Researcher: The target is a eukaryotic ACB domain-containing protein. Its site is a mostly helical surface with adjoining loops, and the binder is a 66-residue minibinder.

Target sequence: MGLQEDFEGAAERISNTPGPNNDEMLELYGLFKQAKVGDNNTAKPGLLDLKGKKKWEAWNNKKGMSTEDAMKAYIELVDSLLAKYAPQAAPA

Starting binder: DRERERRQRLAELRFQLQIDEMFRGLYERLRELARRGLLSPEARAELERIWREFDDRRAAFEELRQ

In silico complex, binder last:
């Protein structure tokens, strides 16, 4: 199967999996954005937009990573989180 | 392919809603400060925008799921 299909399947599976903590969720977000969009060239959010700031930082930290490498890293992270949380998953 | 794109968009929205939930408690506490008059007008406006974003994202998810 192709990398794009694997990436899309990983996103679907992790979106249905409760359990990941805040840092794990933000890491997933940053890799996802780097894979889908590429480098973060957006302005830093305002002081009270704490959610936007954390998301921005997570994405900005991946700057320079190729979209292919971001997809691979995303898939690897998803696989590790599914192994950690999926056997213990509660209804979402 | 249309079904694949729909599933991908749903997965993205579901994930974003999960991130929204990470911050909901914080913004609820900020909303309480606003009710007590402890936030500037500018801070209250920003908070209202953020809450509107939460509502809009949930509505988009529900609409696409149906």
């Amino acid at each position: 199967m192709g990398l794009q299909e694997d990436f899309e399947g990983a996103a679907e599976r992790i979106s249905n999996t409760p359990g990941p903590n805040n840092d794990e969720m933000l890491e997933l977000y940053g890799l996802f954005k780097q894979a889908k969009v590429g480098d973060n060239n957006t302005a830093k959010p305002g002081l009270l937009d704490l959610k936007g700031k954390k998301k921005w930082e997570a994405w900005n930290n991946k700057k320079g990573m190729s979209t292919e490498d971001a997809m691979k890293a995303y898939i690897e992270l998803v696989d590790s989180l599914l192994a950690k949380y999926a056997p213990q998953a509660a209804p979402a | 392919d249309r079904e694949r794109e729909r599933r991908q968009r749903l997965a993205e929205l579901r994930f974003q809603l999960q991130i929204d939930e990470m911050f909901r408690g914080l913004y609820e506490r900020l909303r309480e400060l606003a009710r007590r008059g402890l936030l500037s007008p500018e801070a209250r406006a920003e908070l209202e925008r953020i809450w509107r974003e939460f509502d809009d994202r949930r509505a988009a998810f529900e609409e696409l799921r149906q």

How are edits compared?

Modeller: Each variant is compared with the baseline, the best design so far, and its edits are kept only if it ranks higher. All structures and effects on binding here are computed, not measured.

Researcher: What does F15->L/Q18->R do in the binder's first helix?

Modeller: It is predicted to be neutral, so the baseline stays. Leucine keeps phenylalanine's contacts with target M25 and Y29 and trades target L28 for F32. Arginine hydrogen-bonds to the target backbone at I14 and T17 instead of S15. Each exchanges similar interactions, which may explain the tie.

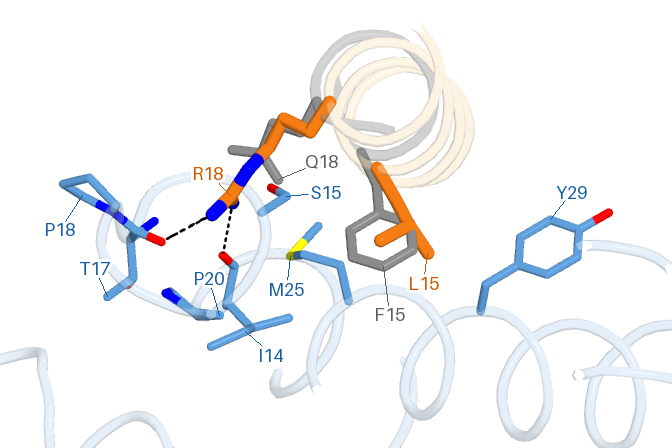
Binder edits F15->L/Q18->R near target I14, S15, T17, M25 and Y29, with old side chains gray, new ones orange and target residues blue. Only one of the repeated predictions is pictured each time, with dashes for its possible hydrogen bonds; only those that persist from model to model count as bonds in the text.

Researcher: And R7->L/E12->Q/F15->D?

Modeller: This variant ranks far lower and is dropped. It cannot be placed reliably on the target. The edits remove the charges behind salt bridges from binder R7 to target E12 and binder E12 to target K36, and put an acid where phenylalanine met a hydrophobic patch. Any of these could hurt.

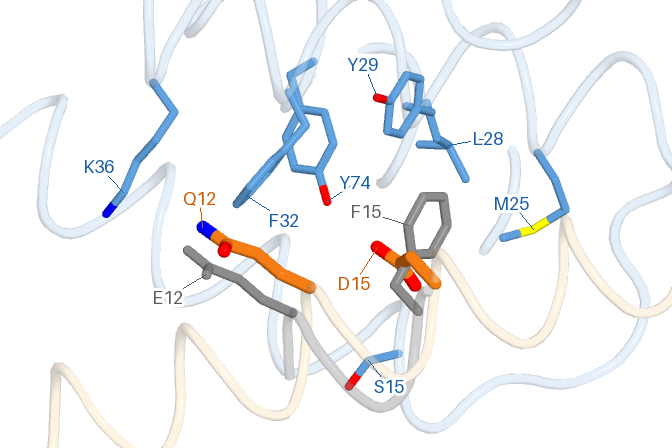
Binder edits E12->Q/F15->D with target M25, L28, Y29, F32 and K36.

Researcher: What about F15->M/F54->M?

Modeller: The pair is predicted to boost binding and becomes the baseline. Binder M15 lies against target Y29 and F32, leaving M25 and L28, while binder I19 picks up target M25. On the second helix, M54 only grazes target K51, where phenylalanine rested, and binder Q18 loses its hydrogen bond. Flexible methionine may fit the patch better, but neither edit can be credited alone.

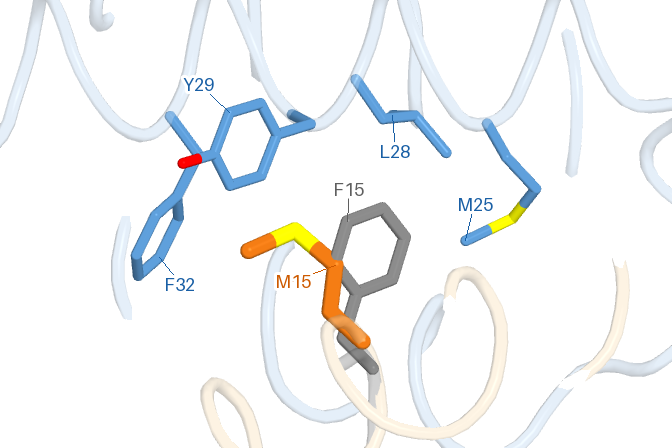
Binder edit F15->M among target M25, L28, Y29 and F32.

Researcher: How does Q16->D/M22->Y/I50->W fare?

Modeller: The modelled interaction gets much weaker, so the baseline holds. Aspartate turns a hydrogen bond with target K55 into a salt bridge, tyrosine adds target N21 and a backbone hydrogen bond at P20, and tryptophan meets target K51 instead of D49. Binder Y27 stops resting against K51. The larger rings may crowd the interface, though the contacts hardly explain so large a loss.

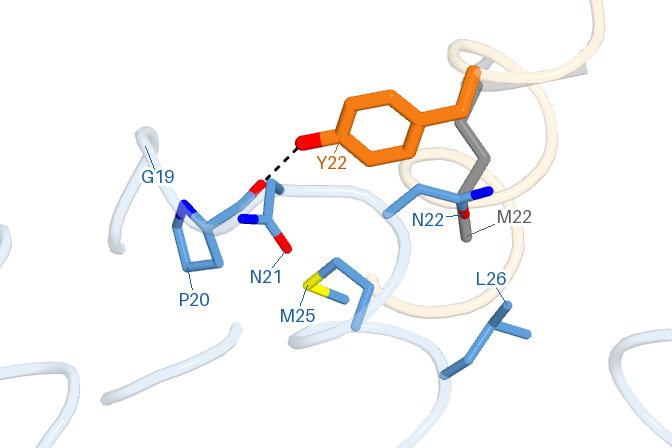
Binder edit M22->Y beside target P20, N21, N22 and M25.

Researcher: What happens with E12->Y/I19->S/L26->F?

Modeller: It is predicted to be strongly deleterious and is set aside, with no dependable bound arrangement. In the baseline, binder I19 nestles among target M25, Y29, K51 and K55, a space that small, polar serine probably fills poorly. Losing the salt bridge to target K36, or enlarging the leucine beside target L50, could also contribute.

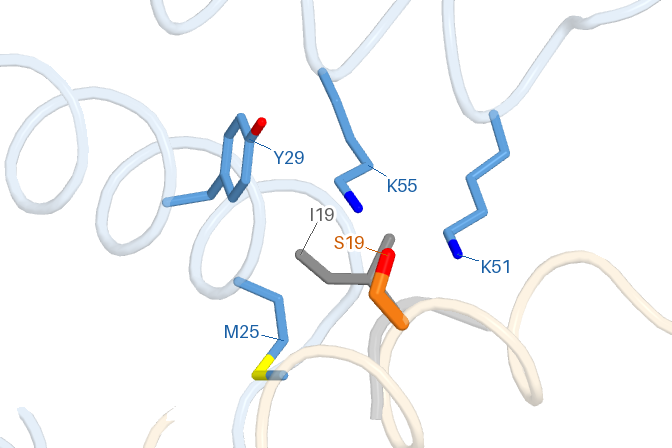
Binder edit I19->S with target M25, Y29, K51 and K55.

Researcher: And D1->Q/Q8->R, near the binder's amino terminus?

Modeller: The ranking is about the same, and neither edit is kept. Position 1 has no lasting target contact either way. Arginine touches target E8 as glutamine did, but sits near the similarly charged target K36 and gains no salt bridge. Binder I19 loses target M25.

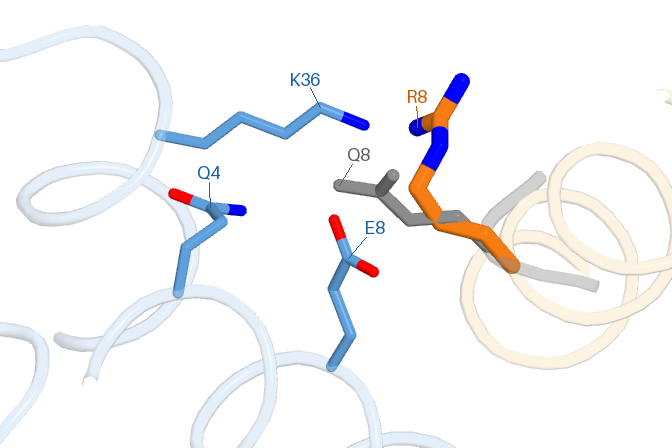
Binder edit Q8->R near target Q4, E8 and K36.

Researcher: What does R49->D/I50->V do on the second helix?

Modeller: Predicted binding is essentially unchanged, as is the baseline. Position 49 does not steadily engage the target, which may be why reversing its charge is tolerated, and valine preserves isoleucine's contact with target D49. Binder L47 and M54 settle against target L48 and K51 respectively, while binder I19 leaves target M25.

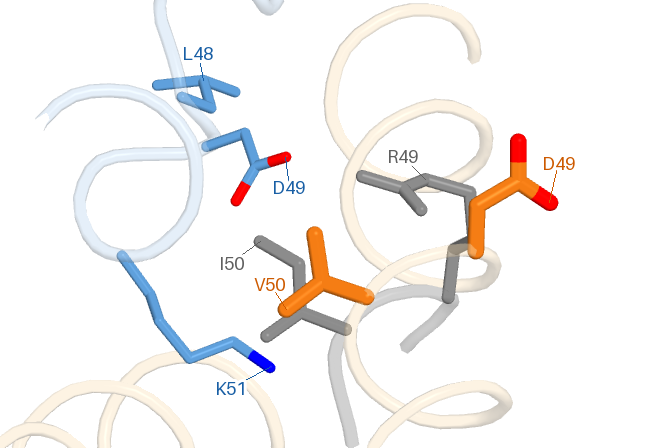
Binder edits R49->D/I50->V beside target L48, D49 and K51.

Researcher: How about R7->M/M22->Y/F23->K?

Modeller: That variant is predicted to bind far worse and is discarded. Its placement is too uncertain to read new contacts. Binder F23 ordinarily lies against target L50, K51 and K54, so lysine would bring positive charge to an already positive patch. The lost salt bridge to target E12 and the bulkier residue beside target N22 and M25 are also suspects.

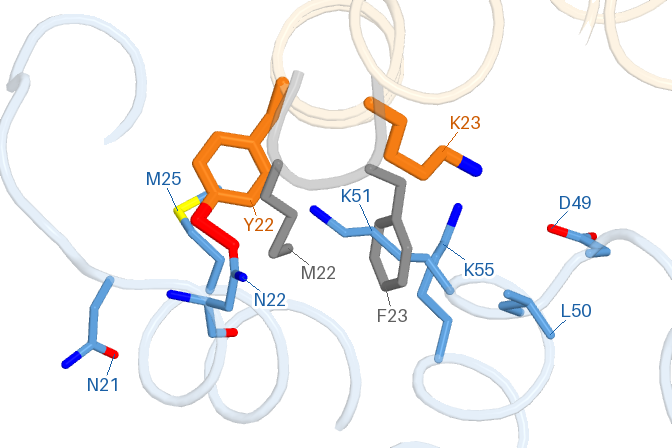
Binder edits M22->Y/F23->K with target N22, M25, L50 and K51.

Researcher: And Q8->N/Q16->L/A43->E?

Modeller: Together they are predicted to be beneficial, and all enter the baseline. The shorter asparagine keeps contact with target E8 and adds a hydrogen bond to it. Leucine gives up a hydrogen bond to target K55 to lie against target Y29, plausibly extending the hydrophobic interface. Glutamate touches target L48, as alanine did.

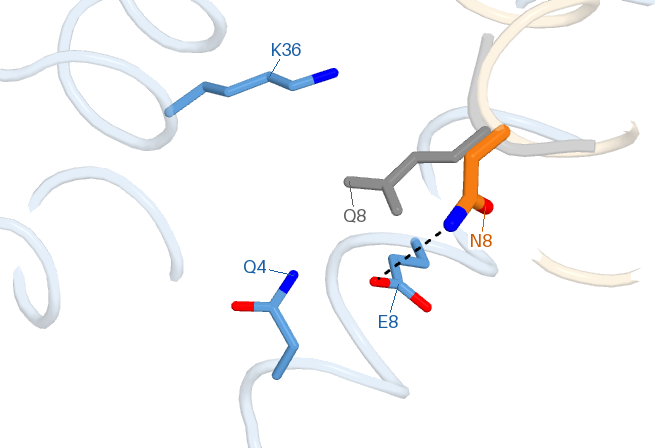
Binder edit Q8->N near target Q4, E8 and K36.

Researcher: What comes of N8->Q/L16->Q/M54->F?

Modeller: It ranks lower, so these reversions are not adopted. The hydrogen bond to target E8 disappears, position 16 returns from target Y29 to K55, and phenylalanine leans more fully on target K51. Binder E12 also loses its salt bridge, despite new contacts elsewhere. This supports N8, L16 and M54 as a group in the binder.

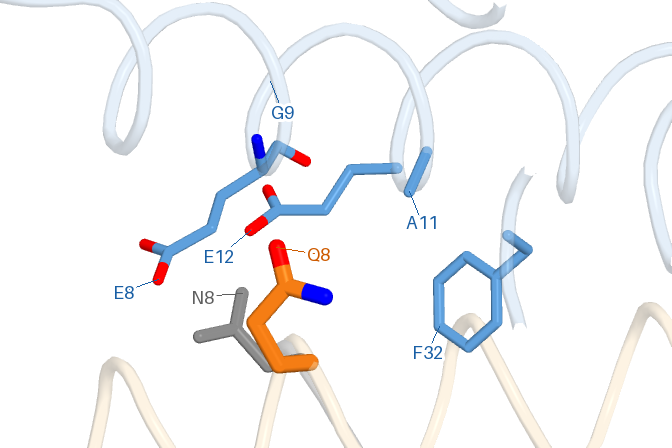
Binder edit N8->Q with target E8, A11, E12 and F32.

Researcher: What about Q18->R/L47->I?

Modeller: The modelled interaction gets stronger, making this the baseline. Arginine stays against target M25 and reaches the backbone of target T17 with a hydrogen bond. Isoleucine newly touches target L48, whose backbone gains a hydrogen bond with binder Y27, although some packing elsewhere is lost. Both target loops may be held better. Q18->R was neutral alongside F15->L, so its own share is uncertain.

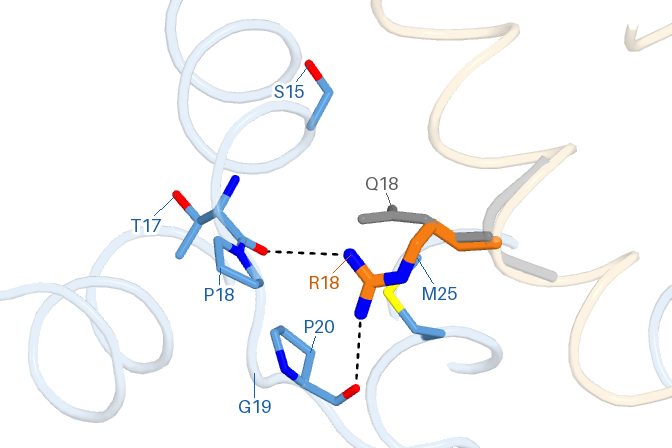
Binder edit Q18->R beside target S15, T17, P18 and M25.

Researcher: How does R4->F/R7->Q compare?

Modeller: It is predicted to diminish binding sharply and is rejected. The arginines formed salt bridges with target E8 and E12; their replacements still touch those acids but cannot pair with their charges. Binder R18 also shifts its hydrogen bond from target T17 to N22, and binder Y27 loses its bond to the target K51 backbone. This acidic stretch appears to favor positive partners.

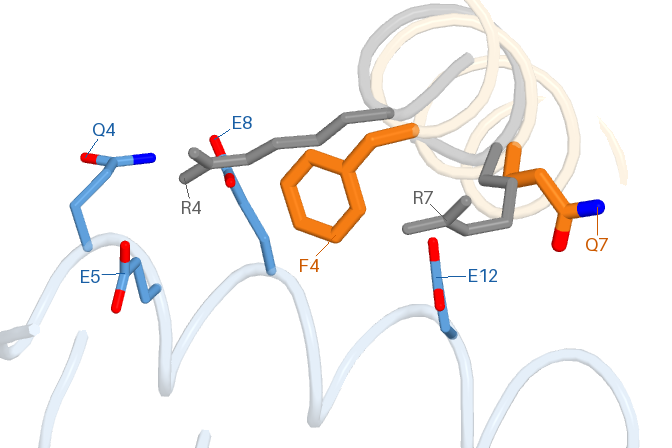
Binder edits R4->F/R7->Q with target Q4, E5, E8 and E12.

Researcher: And A11->S/R14->K?

Modeller: This pair ranks level with the baseline and is not carried forward. Serine, still small, touches target A11 instead of target E12. Lysine reproduces arginine's contact with target S15 and hydrogen bond to target N16, suggesting that either long, basic side chain serves.

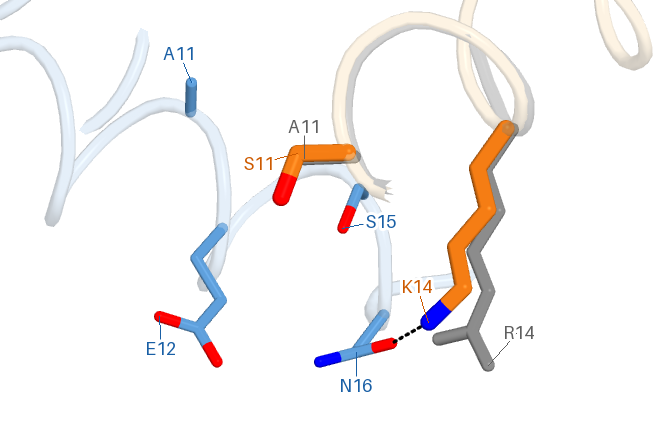
Binder edits A11->S/R14->K near target A11, E12, S15 and N16.

Researcher: What does A11->L/L26->P do?

Modeller: It ranks much lower, leaving the baseline in place. Leucine at 11 spans target A11 and E12, while binder R14 loses target S15. Proline abandons the contact with target L50, and neighboring binder Y27 moves a hydrogen bond from target L48 to D49. Proline probably distorts the helix, though added bulk at 11 may matter too.

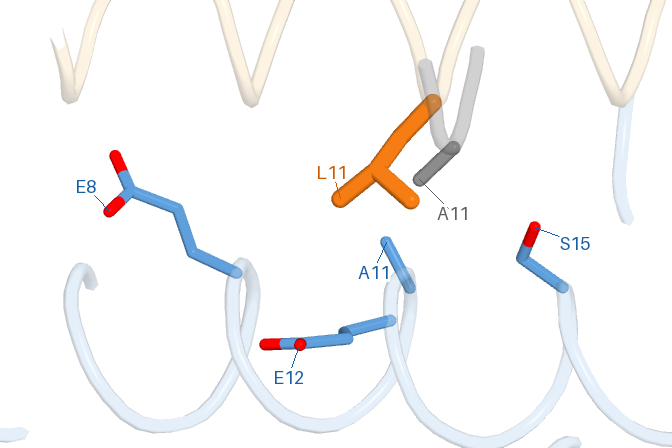
Binder edit A11->L with target E8, A11, E12 and S15.

Researcher: How about D20->E/M54->P?

Modeller: Predicted binding is far worse, and both edits are dropped. The longer glutamate touches target K51 but loses aspartate's salt bridge to it, and proline scarcely reaches that lysine, which methionine lay against. A misplaced charge, a disturbed second helix, or both could be responsible.

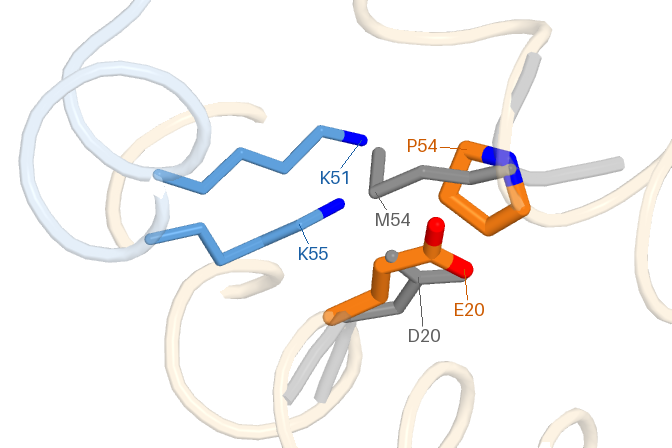
Binder edits D20->E/M54->P beside target K51 and K55.

Researcher: And R4->A/E12->Q/M15->Y?

Modeller: These are predicted to be highly deleterious and are not kept. No trustworthy complex emerges. The edits remove the charges paired with target E8 and K36, and introduce a rigid, hydroxyl-bearing ring where methionine met target Y29 and F32. Tyrosine and aspartate at 15 each came with E12->Q, so neither is separately shown to be harmful.

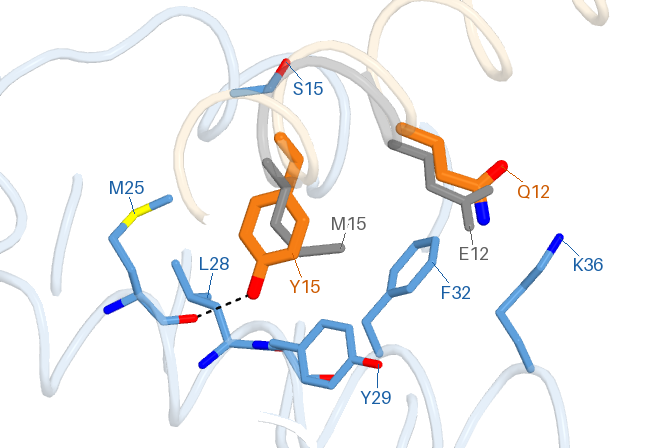
Binder edits E12->Q/M15->Y with target M25, Y29, F32 and K36.

Researcher: What happens with I19->A/E53->D?

Modeller: The variant ranks far below the baseline, which stands. Its position on the target is unresolved. Alanine would remove most of the side chain lying against target Y29 and K55, echoing the earlier serine. However, shortening binder E53 could also break its salt bridge with target K51.

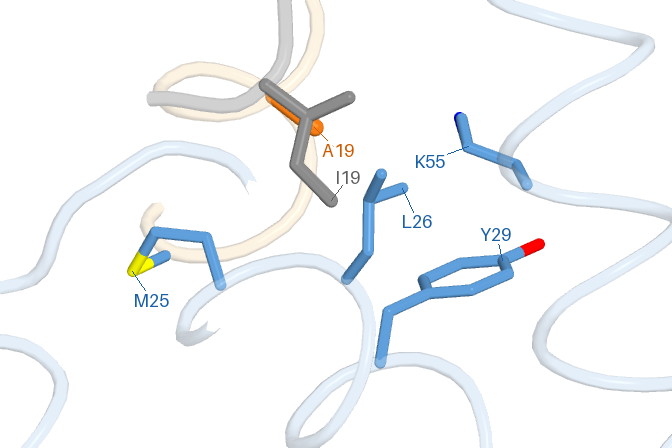
Binder edit I19->A among target M25, L26, Y29 and K55.

Researcher: What about R4->K/R57->G?

Modeller: The predicted effect is neutral, so the baseline is retained. Lysine preserves the salt bridge to target E8, consistent with charge mattering more than shape there. Glycine removes a positive charge near target K51 and K55 and makes no stable contact. Any relief from repulsion might be offset by glycine's poor helix propensity.

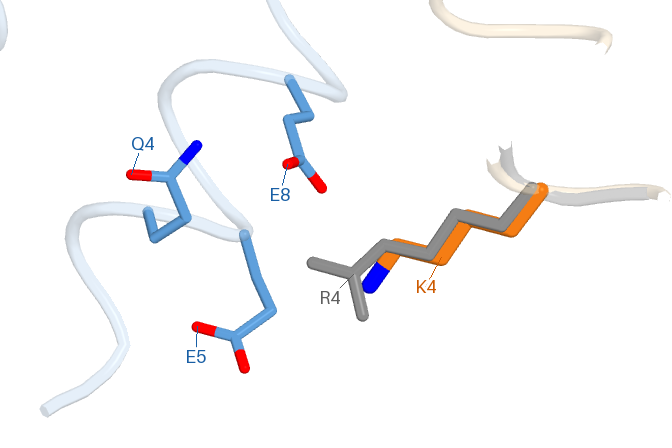
Binder edit R4->K near target Q4, E5 and E8.

Researcher: How does E12->W/F23->V fare?

Modeller: It is predicted to diminish binding greatly and is discarded. Tryptophan spreads across target Y29, F32 and K33 but forfeits the salt bridge to K36. Valine retains target K51 while losing L50 and K54, and binder Y27 loses its hydrogen bond to the K51 backbone. The added hydrophobic contact apparently cannot make up for these losses.

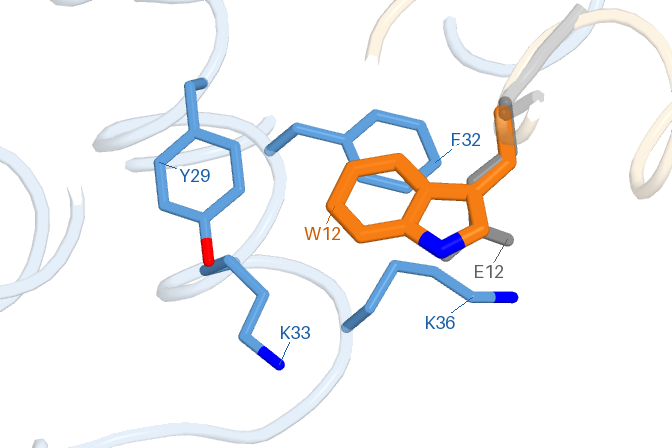
Binder edit E12->W with target Y29, F32, K33 and K36.

Researcher: Which design is best overall?

Modeller: The one carrying Q8->N/F15->M/Q16->L/Q18->R/A43->E/L47->I/F54->M. It ranks far higher than the start, and its interface is predicted with confidence.

Final binder: DRERERRNRLAELRMLLRIDEMFRGLYERLRELARRGLLSPEERAEIERIWREMDDRRAAFEELRQ

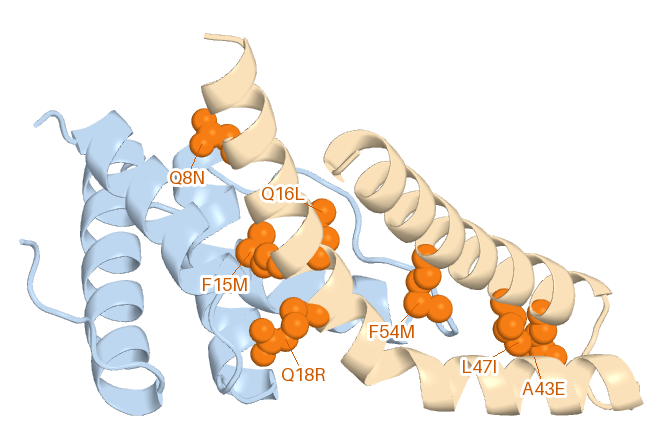
The whole final complex, with the target pale blue, the binder pale orange and side chains that differ from the start as orange spheres.

Researcher: What does this target want from a binder?

Modeller: The predictions favor a hydrophobic face on the first helix: binder M15, L16 and I19 around target Y29, binder M22 beside target M25, and binder F23 and L26 against target L50. Positions 19 and 23 seem to need substantial nonpolar side chains.

Around that face, they favor complementary charges: basic residues at binder 4 and 7 for target E8 and E12, glutamate at binder 12 for target K36, and binder D20 and E53 for target K51. Hydrogen bonds come from binder N8, arginine or lysine at 14, and R18 and Y27, which both reach the target backbone. On the second helix, binder I47 and M54 add nonpolar contact with target L48 and K51.

Because edits came in groups, the cautions are inferences. The predictions disfavor variants that remove those salt bridges, shrink binder 19 or 23, put charge into the hydrophobic face, place tyrosine at 22, or introduce proline into either helix.